# Substitutions in a minibinder against a staphylococcal GAF domain-containing protein

## Sequences and site

Target, a GAF domain-containing protein from Staphylococcus: MNQIDFSQHDYQDEIDRIRHEYEFDFAGIALPSEDHVGTKIKWRYVSGNLNERYQRIVLRHGHGVAGNVMKTGKPMVIPDTTHHEIQSSLFNFPILMSEQITALIAIPLWHNHRVKGVLLLGQRNQKPLPQIARDLSLIKGIGGLTSEDKVML

Starting design, a 68-residue minibinder: ESEAEYLRRILRRFVEKFLERARKSGPEGREEVKREFRRISRKLREFYEGEPELEEIIEELRREYESQ

A model of the two together, with the target as the first chain:
């Protein structure tokens, strides 16, 4: 069985399709890598981005949207980022600030029982999260990352 | 809304938060709040480096905070 190298797989067509199919304004995939300092998390693929500043974002474990999802292994759902508490701390979530995201769903991407990436789906201008986005199991075609391991008996 | 208008709106909420924290603090706490504000402002300028209009907005709001 060939090992999937998530850093070498091109997810661009898949993320473009997901963004369009589910009617999101923004989609992004963050992937971890190791360097001489340790684990870093970067946005490697984006769709519907307003600018290229996502390339400047380097997250550590537990920080930002992607760092928190990687740490917890749980989805992050923020239906409205315009609440005062979130707005005043938006610099802690640079992708949300840079891409002007007002609602989001961020989900862990699994491979072999480990979180190997994060998918972010976002809306702008207080556009609501689509109802279908609450059924995250429908997002299955992203390079095997969203496939749940099944017990084959 | 333009990106500049958006950034100005977001940064005003940031400034308001820090001004309120400063008002609720004693003298030593106010200095700590000021140091944190400056650290974050510096990071914001680095993030928007190469965008003169956005850099100026960040500097404008930093000056607004410091004038309090």

The target site combined hydrophobic residues (I57, L90, F91, P94, M97) with two arginines (R53, R56) and a polar border that included H84, Q87, S88 and Q100. The binder met it with helices 1 and 2 and the loop after helix 2. All structures and substitution effects were inferred by computational prediction, not measured. Each step modified the best design so far, and substitutions always refer to the binder.

## The hydrophobic face of the helices

Step 1 combined I40Q, L44A, Y48W and L54P. In helix 2, I40 had contacted target F91, L44 target M97, and Y48 both R53 and M97, while L54 in helix 3 had grazed R53. Predicted affinity fell sharply. The binder shifted: Q40 only brushed the target, A44 lay against F91, W48 moved to R56, and binder F47 lost its hydrogen bond to R56. Reduced hydrophobic bulk and a helix-disrupting proline may both have contributed.

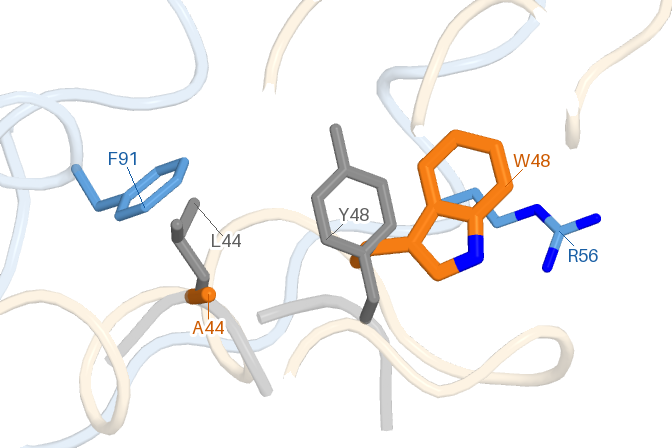
Y48W and L44A near target R56 and F91, with the old binder overlaid on the new pose (old side chains gray, new ones orange, target residues blue). Only one of the repeated predictions is pictured each time, with dashes for its possible hydrogen bonds; the discussion ignores those that don't recur across predictions.

Step 2 introduced I10M in helix 1, where isoleucine had rested against target L90. The variant was predicted to underperform the starting design. M10 kept L90 and reached Q87, but binder R13 lost its own contact with Q87. The longer, flexible chain may have displaced its neighbor.

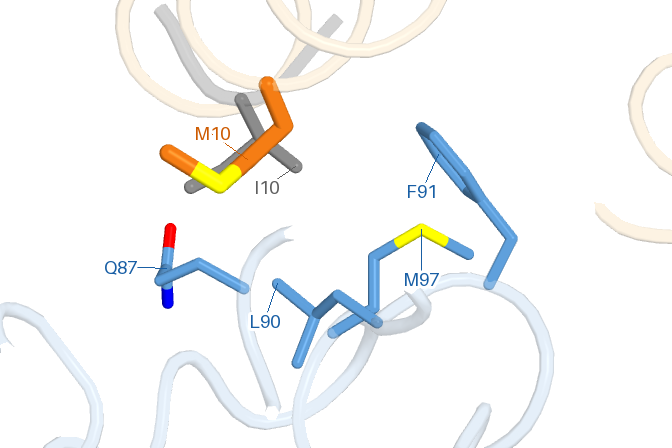
I10M with target Q87, L90, F91 and M97.

Step 3 made Y6S, F14W, Y48I and E51Y. Y6 had touched target M97 and Q100, F14 had touched F91, Y48 had met R53 and M97, and E51 had formed a salt bridge with R53. The modelled complex seemed much more loosely bound. The binder could not be placed reliably, so the loss could not be traced to any one change.

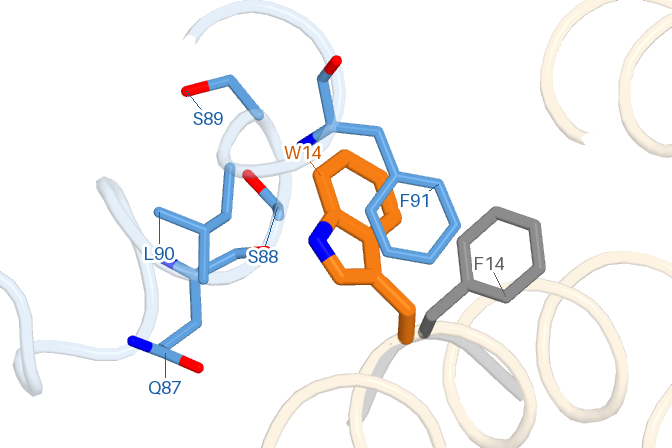
F14W with target Q87, S88, S89, L90 and F91.

Step 4 paired I40L with F47Y. I40 had contacted target F91, and F47 had sat among R53, R56, I57 and S98. Set against the starting design, the variant was far inferior in predicted binding. L40 retained F91. Y47 kept the backbone hydrogen bond to R56 but exchanged its earlier packing for P94, and binder I10, R13 and Y48 also lost contacts. The added hydroxyl may have fitted poorly, although I40L could have shared the cost.

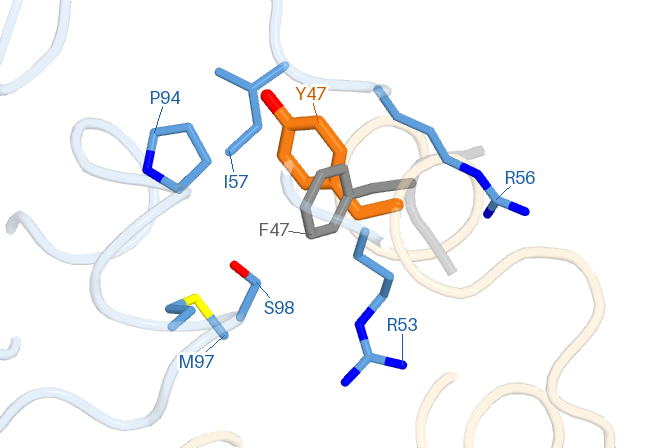
F47Y with target R53, R56, I57, P94, M97 and S98.

Step 5 tested I40F alone, again replacing the isoleucine beside target F91. This variant was expected to bind less tightly than the starting design. F40 still contacted F91, and the contacts offered no explanation for the decline.

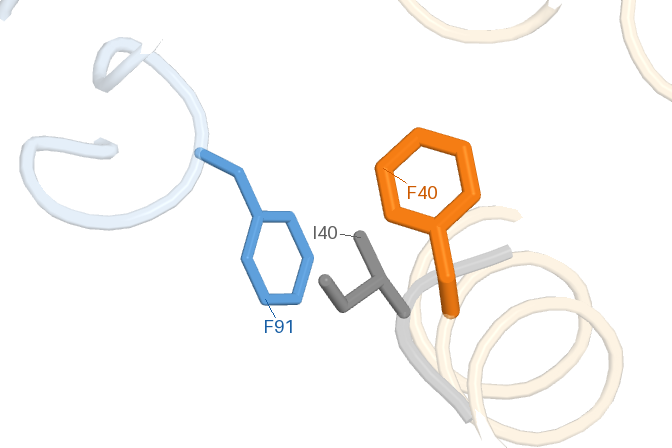
I40F with target F91.

## The end of helix 2 and the adjoining loop

Step 6 combined R9D and E49D. R9 in helix 1 had only skimmed target Q87, and E49 in the loop had made a backbone hydrogen bond with R56. Computed affinity dropped steeply, and no dependable binding arrangement emerged. Aspartate favors helices less than arginine does and could also have altered the loop, but either explanation remained tentative.

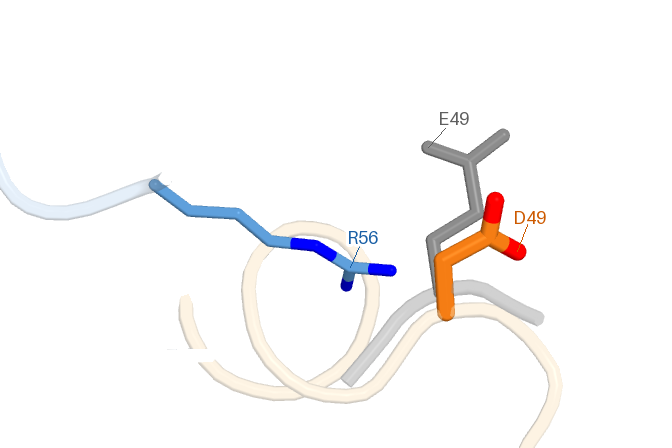
E49D with target R56.

Step 7 introduced F47L and Y48D, replacing the adjacent rings that had covered target R53, R56, I57, M97 and S98. The binder was predicted to perform far below the starting design, and its position on the target became uncertain. Placing a charge where a ring had covered M97 was a plausible cause, though this pair did not isolate it.

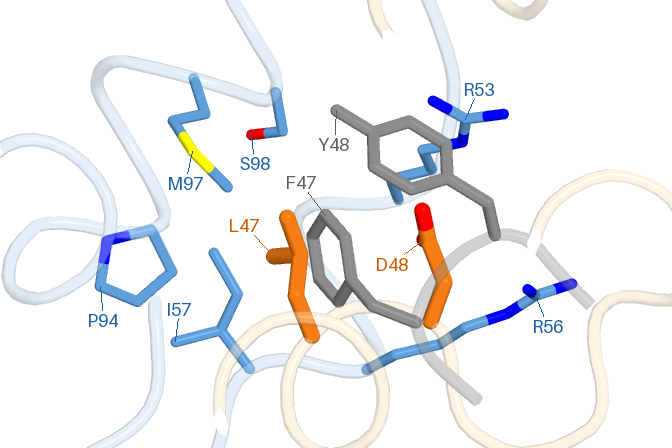
F47L and Y48D with target R53, R56, I57, P94, M97 and S98.

Step 8 made Y48F and E49R. Y48 had contacted target R53 and M97, and E49 had bonded to R56 through the backbone. The modelled complex seemed more tightly bound, and both substitutions were carried forward. F48 kept the tyrosine's partners, while R49 preserved the hydrogen bond and lay against R56 despite their like charges. Binder F18 gained contact with F91, and F47 with M97. Closer packing may have outweighed the repulsion, but neither substitution could be credited alone.

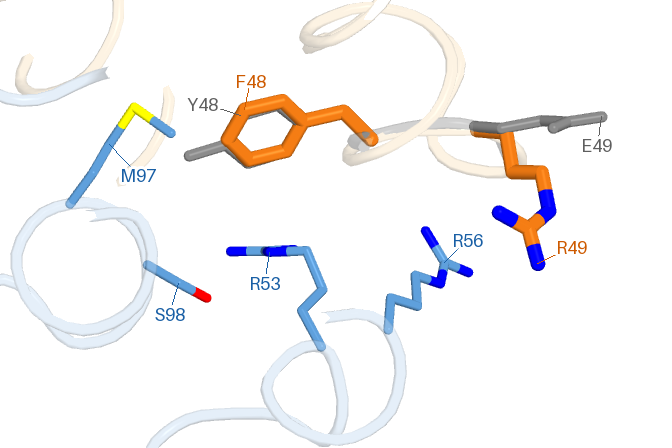
Y48F and E49R with target R53, R56, M97 and S98.

## Helix 1 and the polar border

Step 9 paired R13Q with R49V. R13 had lain against target H84, Q87 and S88, and R49 against R56. Compared with the best design so far, the variant's predicted binding was inferior. Q13 made only glancing contact with Q87, and V49 kept just the backbone hydrogen bond. Lost packing at either position could have accounted for the result.

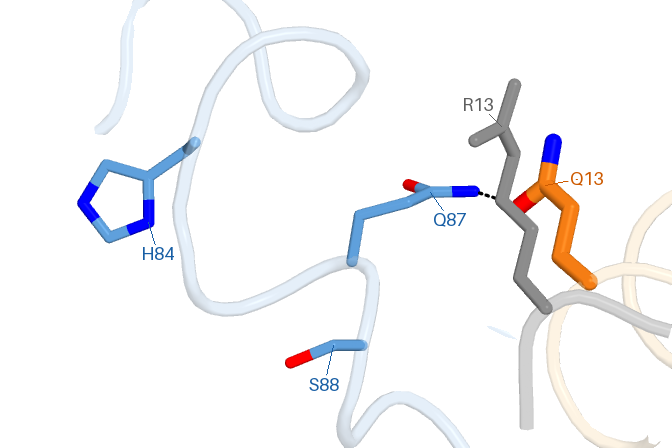
R13Q with target H84, Q87 and S88.

Step 10 combined Y6W and K17H. Y6 had touched target Q100, while K17 had touched S88 and hydrogen-bonded to S89. The variant was expected to bind less tightly than the best design so far. W6 contacted Q100 and T102 and bonded to the M97 backbone, but H17 lost the S89 bond and binder F18 left F91. The tryptophan's added contacts apparently did not offset the other changes.

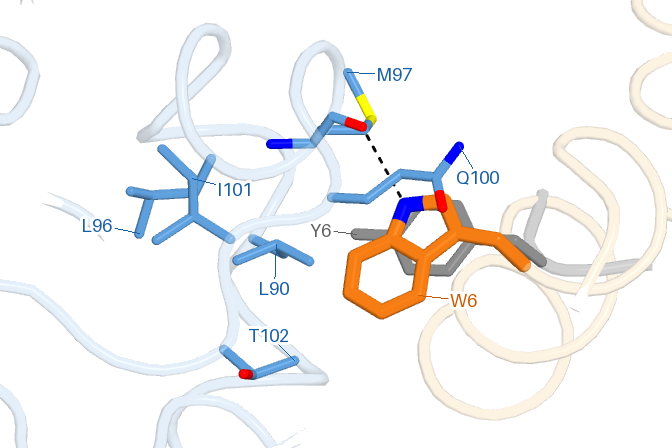
Y6W with target L90, L96, M97, Q100, I101 and T102.

Step 11 tested R13H alone, replacing the arginine beside target H84, Q87 and S88. Predicted affinity rose, and the substitution was retained. H13 preserved these contacts and added a hydrogen bond to H84, while binder Y6 gained one to the M97 backbone. The compact imidazole ring probably offered both a packing surface and a well-placed polar atom, which glutamine had not provided here.

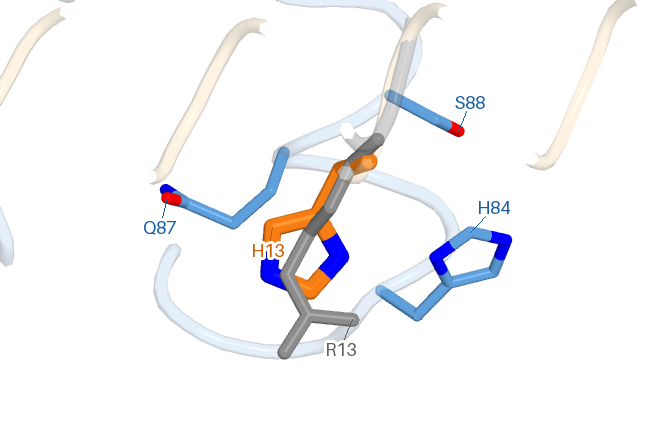
R13H with target H84, Q87 and S88.

## Contacts around target M97

Step 12 introduced I10V and F47L. I10 had contacted target L90 and M97, and F47 had spanned R53, R56, I57, P94, M97 and S98. The binder was predicted to underperform the best design so far. V10 kept its partners, but L47 packed against only R53 and I57, while retaining the backbone bond to R56. Binder Y6 and H13 lost their hydrogen bonds. Shrinking both side chains together may have changed how helix 1 was seated.

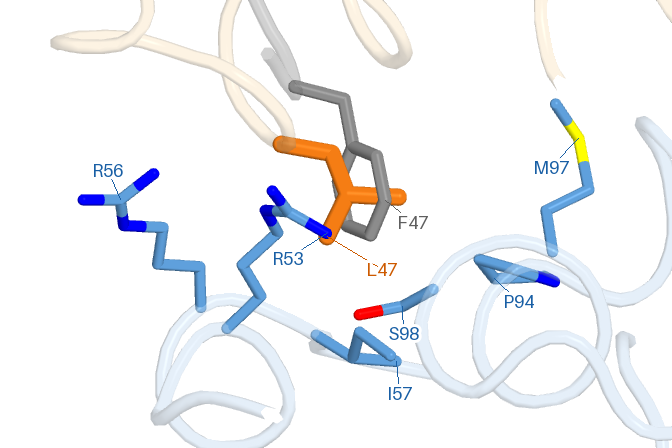
F47L with target R53, R56, I57, P94, M97 and S98.

Step 13 made Y6R and L44F. Y6 had bonded to the backbone of target M97 and touched Q100, and L44 had rested on M97. The modelled complex seemed much more loosely bound. R6 now hydrogen-bonded to Q100 instead, and F44 reached both F91 and M97. Crowding by the larger ring was possible, but the contacts did not account for so large a loss.

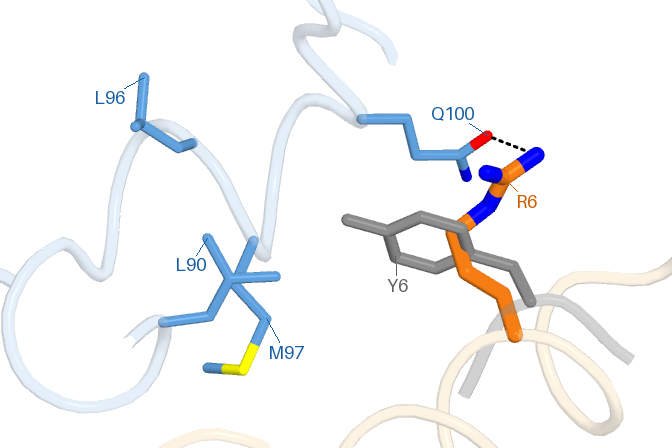
Y6R with target L90, L96, M97 and Q100.

Step 14 tested F48D alone, replacing the ring against target R53 and M97. Its predicted binding was far inferior to that of the best design so far, and no reliable placement was obtained. Although aspartate could in principle pair with R53, this position apparently needed a nonpolar ring more than a complementary charge, consistent with step 7.

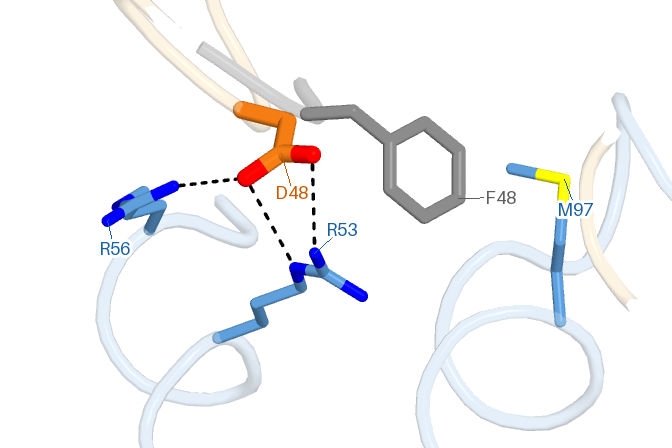
F48D with target R53, R56 and M97.

Step 15 combined Y6K, F14M, K17H and F47L. Y6 had engaged target M97 and Q100, F14 had met F91, K17 had engaged S88 and S89, and F47 had covered the patch around I57 and P94. The variant was expected to bind more tightly than the best design so far, and all four changes were kept. K6 hydrogen-bonded to Q100, which binder E3 now also touched. M14 and H17 both lay against F91, and L47 contacted R53, I57 and P94 while keeping its backbone bond to R56. Since K17H and F47L had appeared in less favorable combinations, their effects may have depended on the accompanying changes.

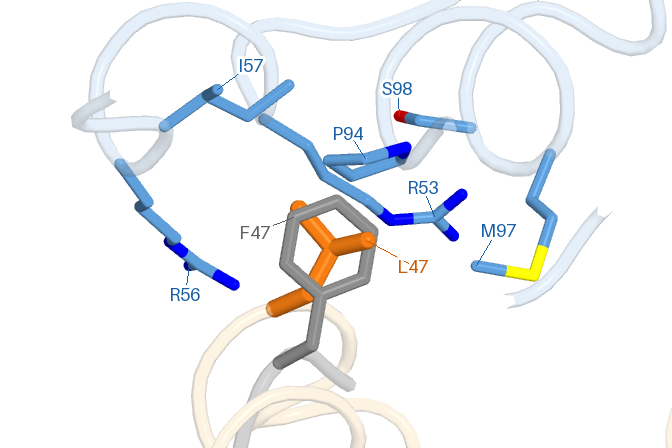
F47L with target R53, R56, I57, P94, M97 and S98.

Step 16 introduced R9Q, I10Y, E46Q and L54D. I10 had contacted target L90 and M97, whereas R9, E46 and L54 had only grazed Q87, R56 and R53, respectively. Computed affinity fell sharply, and the binding arrangement was unresolved. Tyrosine may have been too bulky at position 10, or aspartate may have destabilized helix 3.

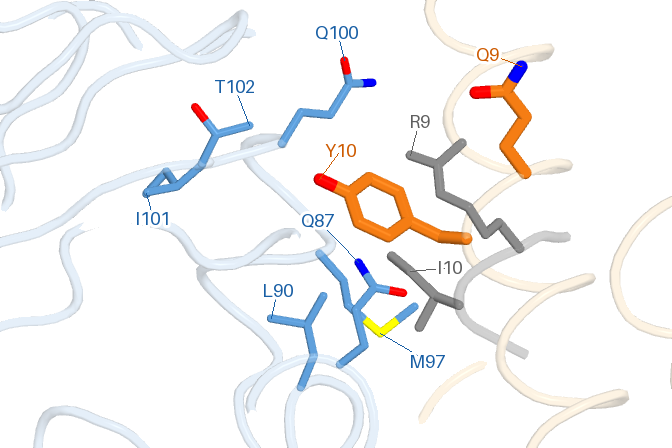
I10Y and R9Q with target Q87, L90, M97, Q100, I101 and T102.

## The assembled interface

The best design overall came from step 15 and carried Y6K, R13H, F14M, K17H, F47L, Y48F and E49R. It had a confidently modelled interface and was predicted to bind far better than the starting design.

Final design: ESEAEKLRRILRHMVEHFLERARKSGPEGREEVKREFRRISRKLRELFRGEPELEEIIEELRREYESQ

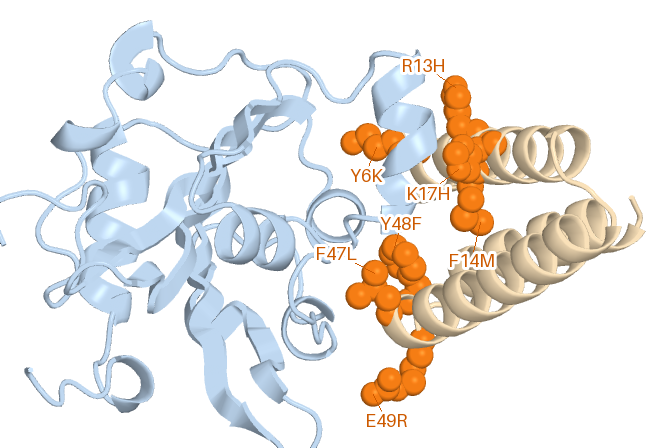
The final complex, with the target pale blue, the binder pale orange, and side chains that differ from the start shown as orange spheres.

The predictions favored a closely fitted hydrophobic center, with binder I10 against target L90 and M97, L44 against M97, and M14, H17, F18 and I40 around F91. Medium-sized aliphatic side chains suited positions 10, 40 and 44. Every variant that replaced them fared worse, although only I10M and I40F were tested alone.

Near the target's arginines, the predictions favored phenylalanine at binder position 48, leucine or phenylalanine at 47 depending on context, and backbone hydrogen bonds from positions 47 and 49 to R56. Binder E3 and E51 supplied salt bridges to R53, and arginine was accommodated at 49. Along the polar border, histidine at 13, bonded to target H84, was the only gain isolated to one substitution, while lysine at 6 bonded to Q100 as part of a favorable combination.

The predictions argued against aspartate at position 48, extra bulk at 10 and 40 and, less certainly, tyrosine at 47 or phenylalanine at 44. Neither an added contact nor an opposite charge was enough on its own to improve predicted binding.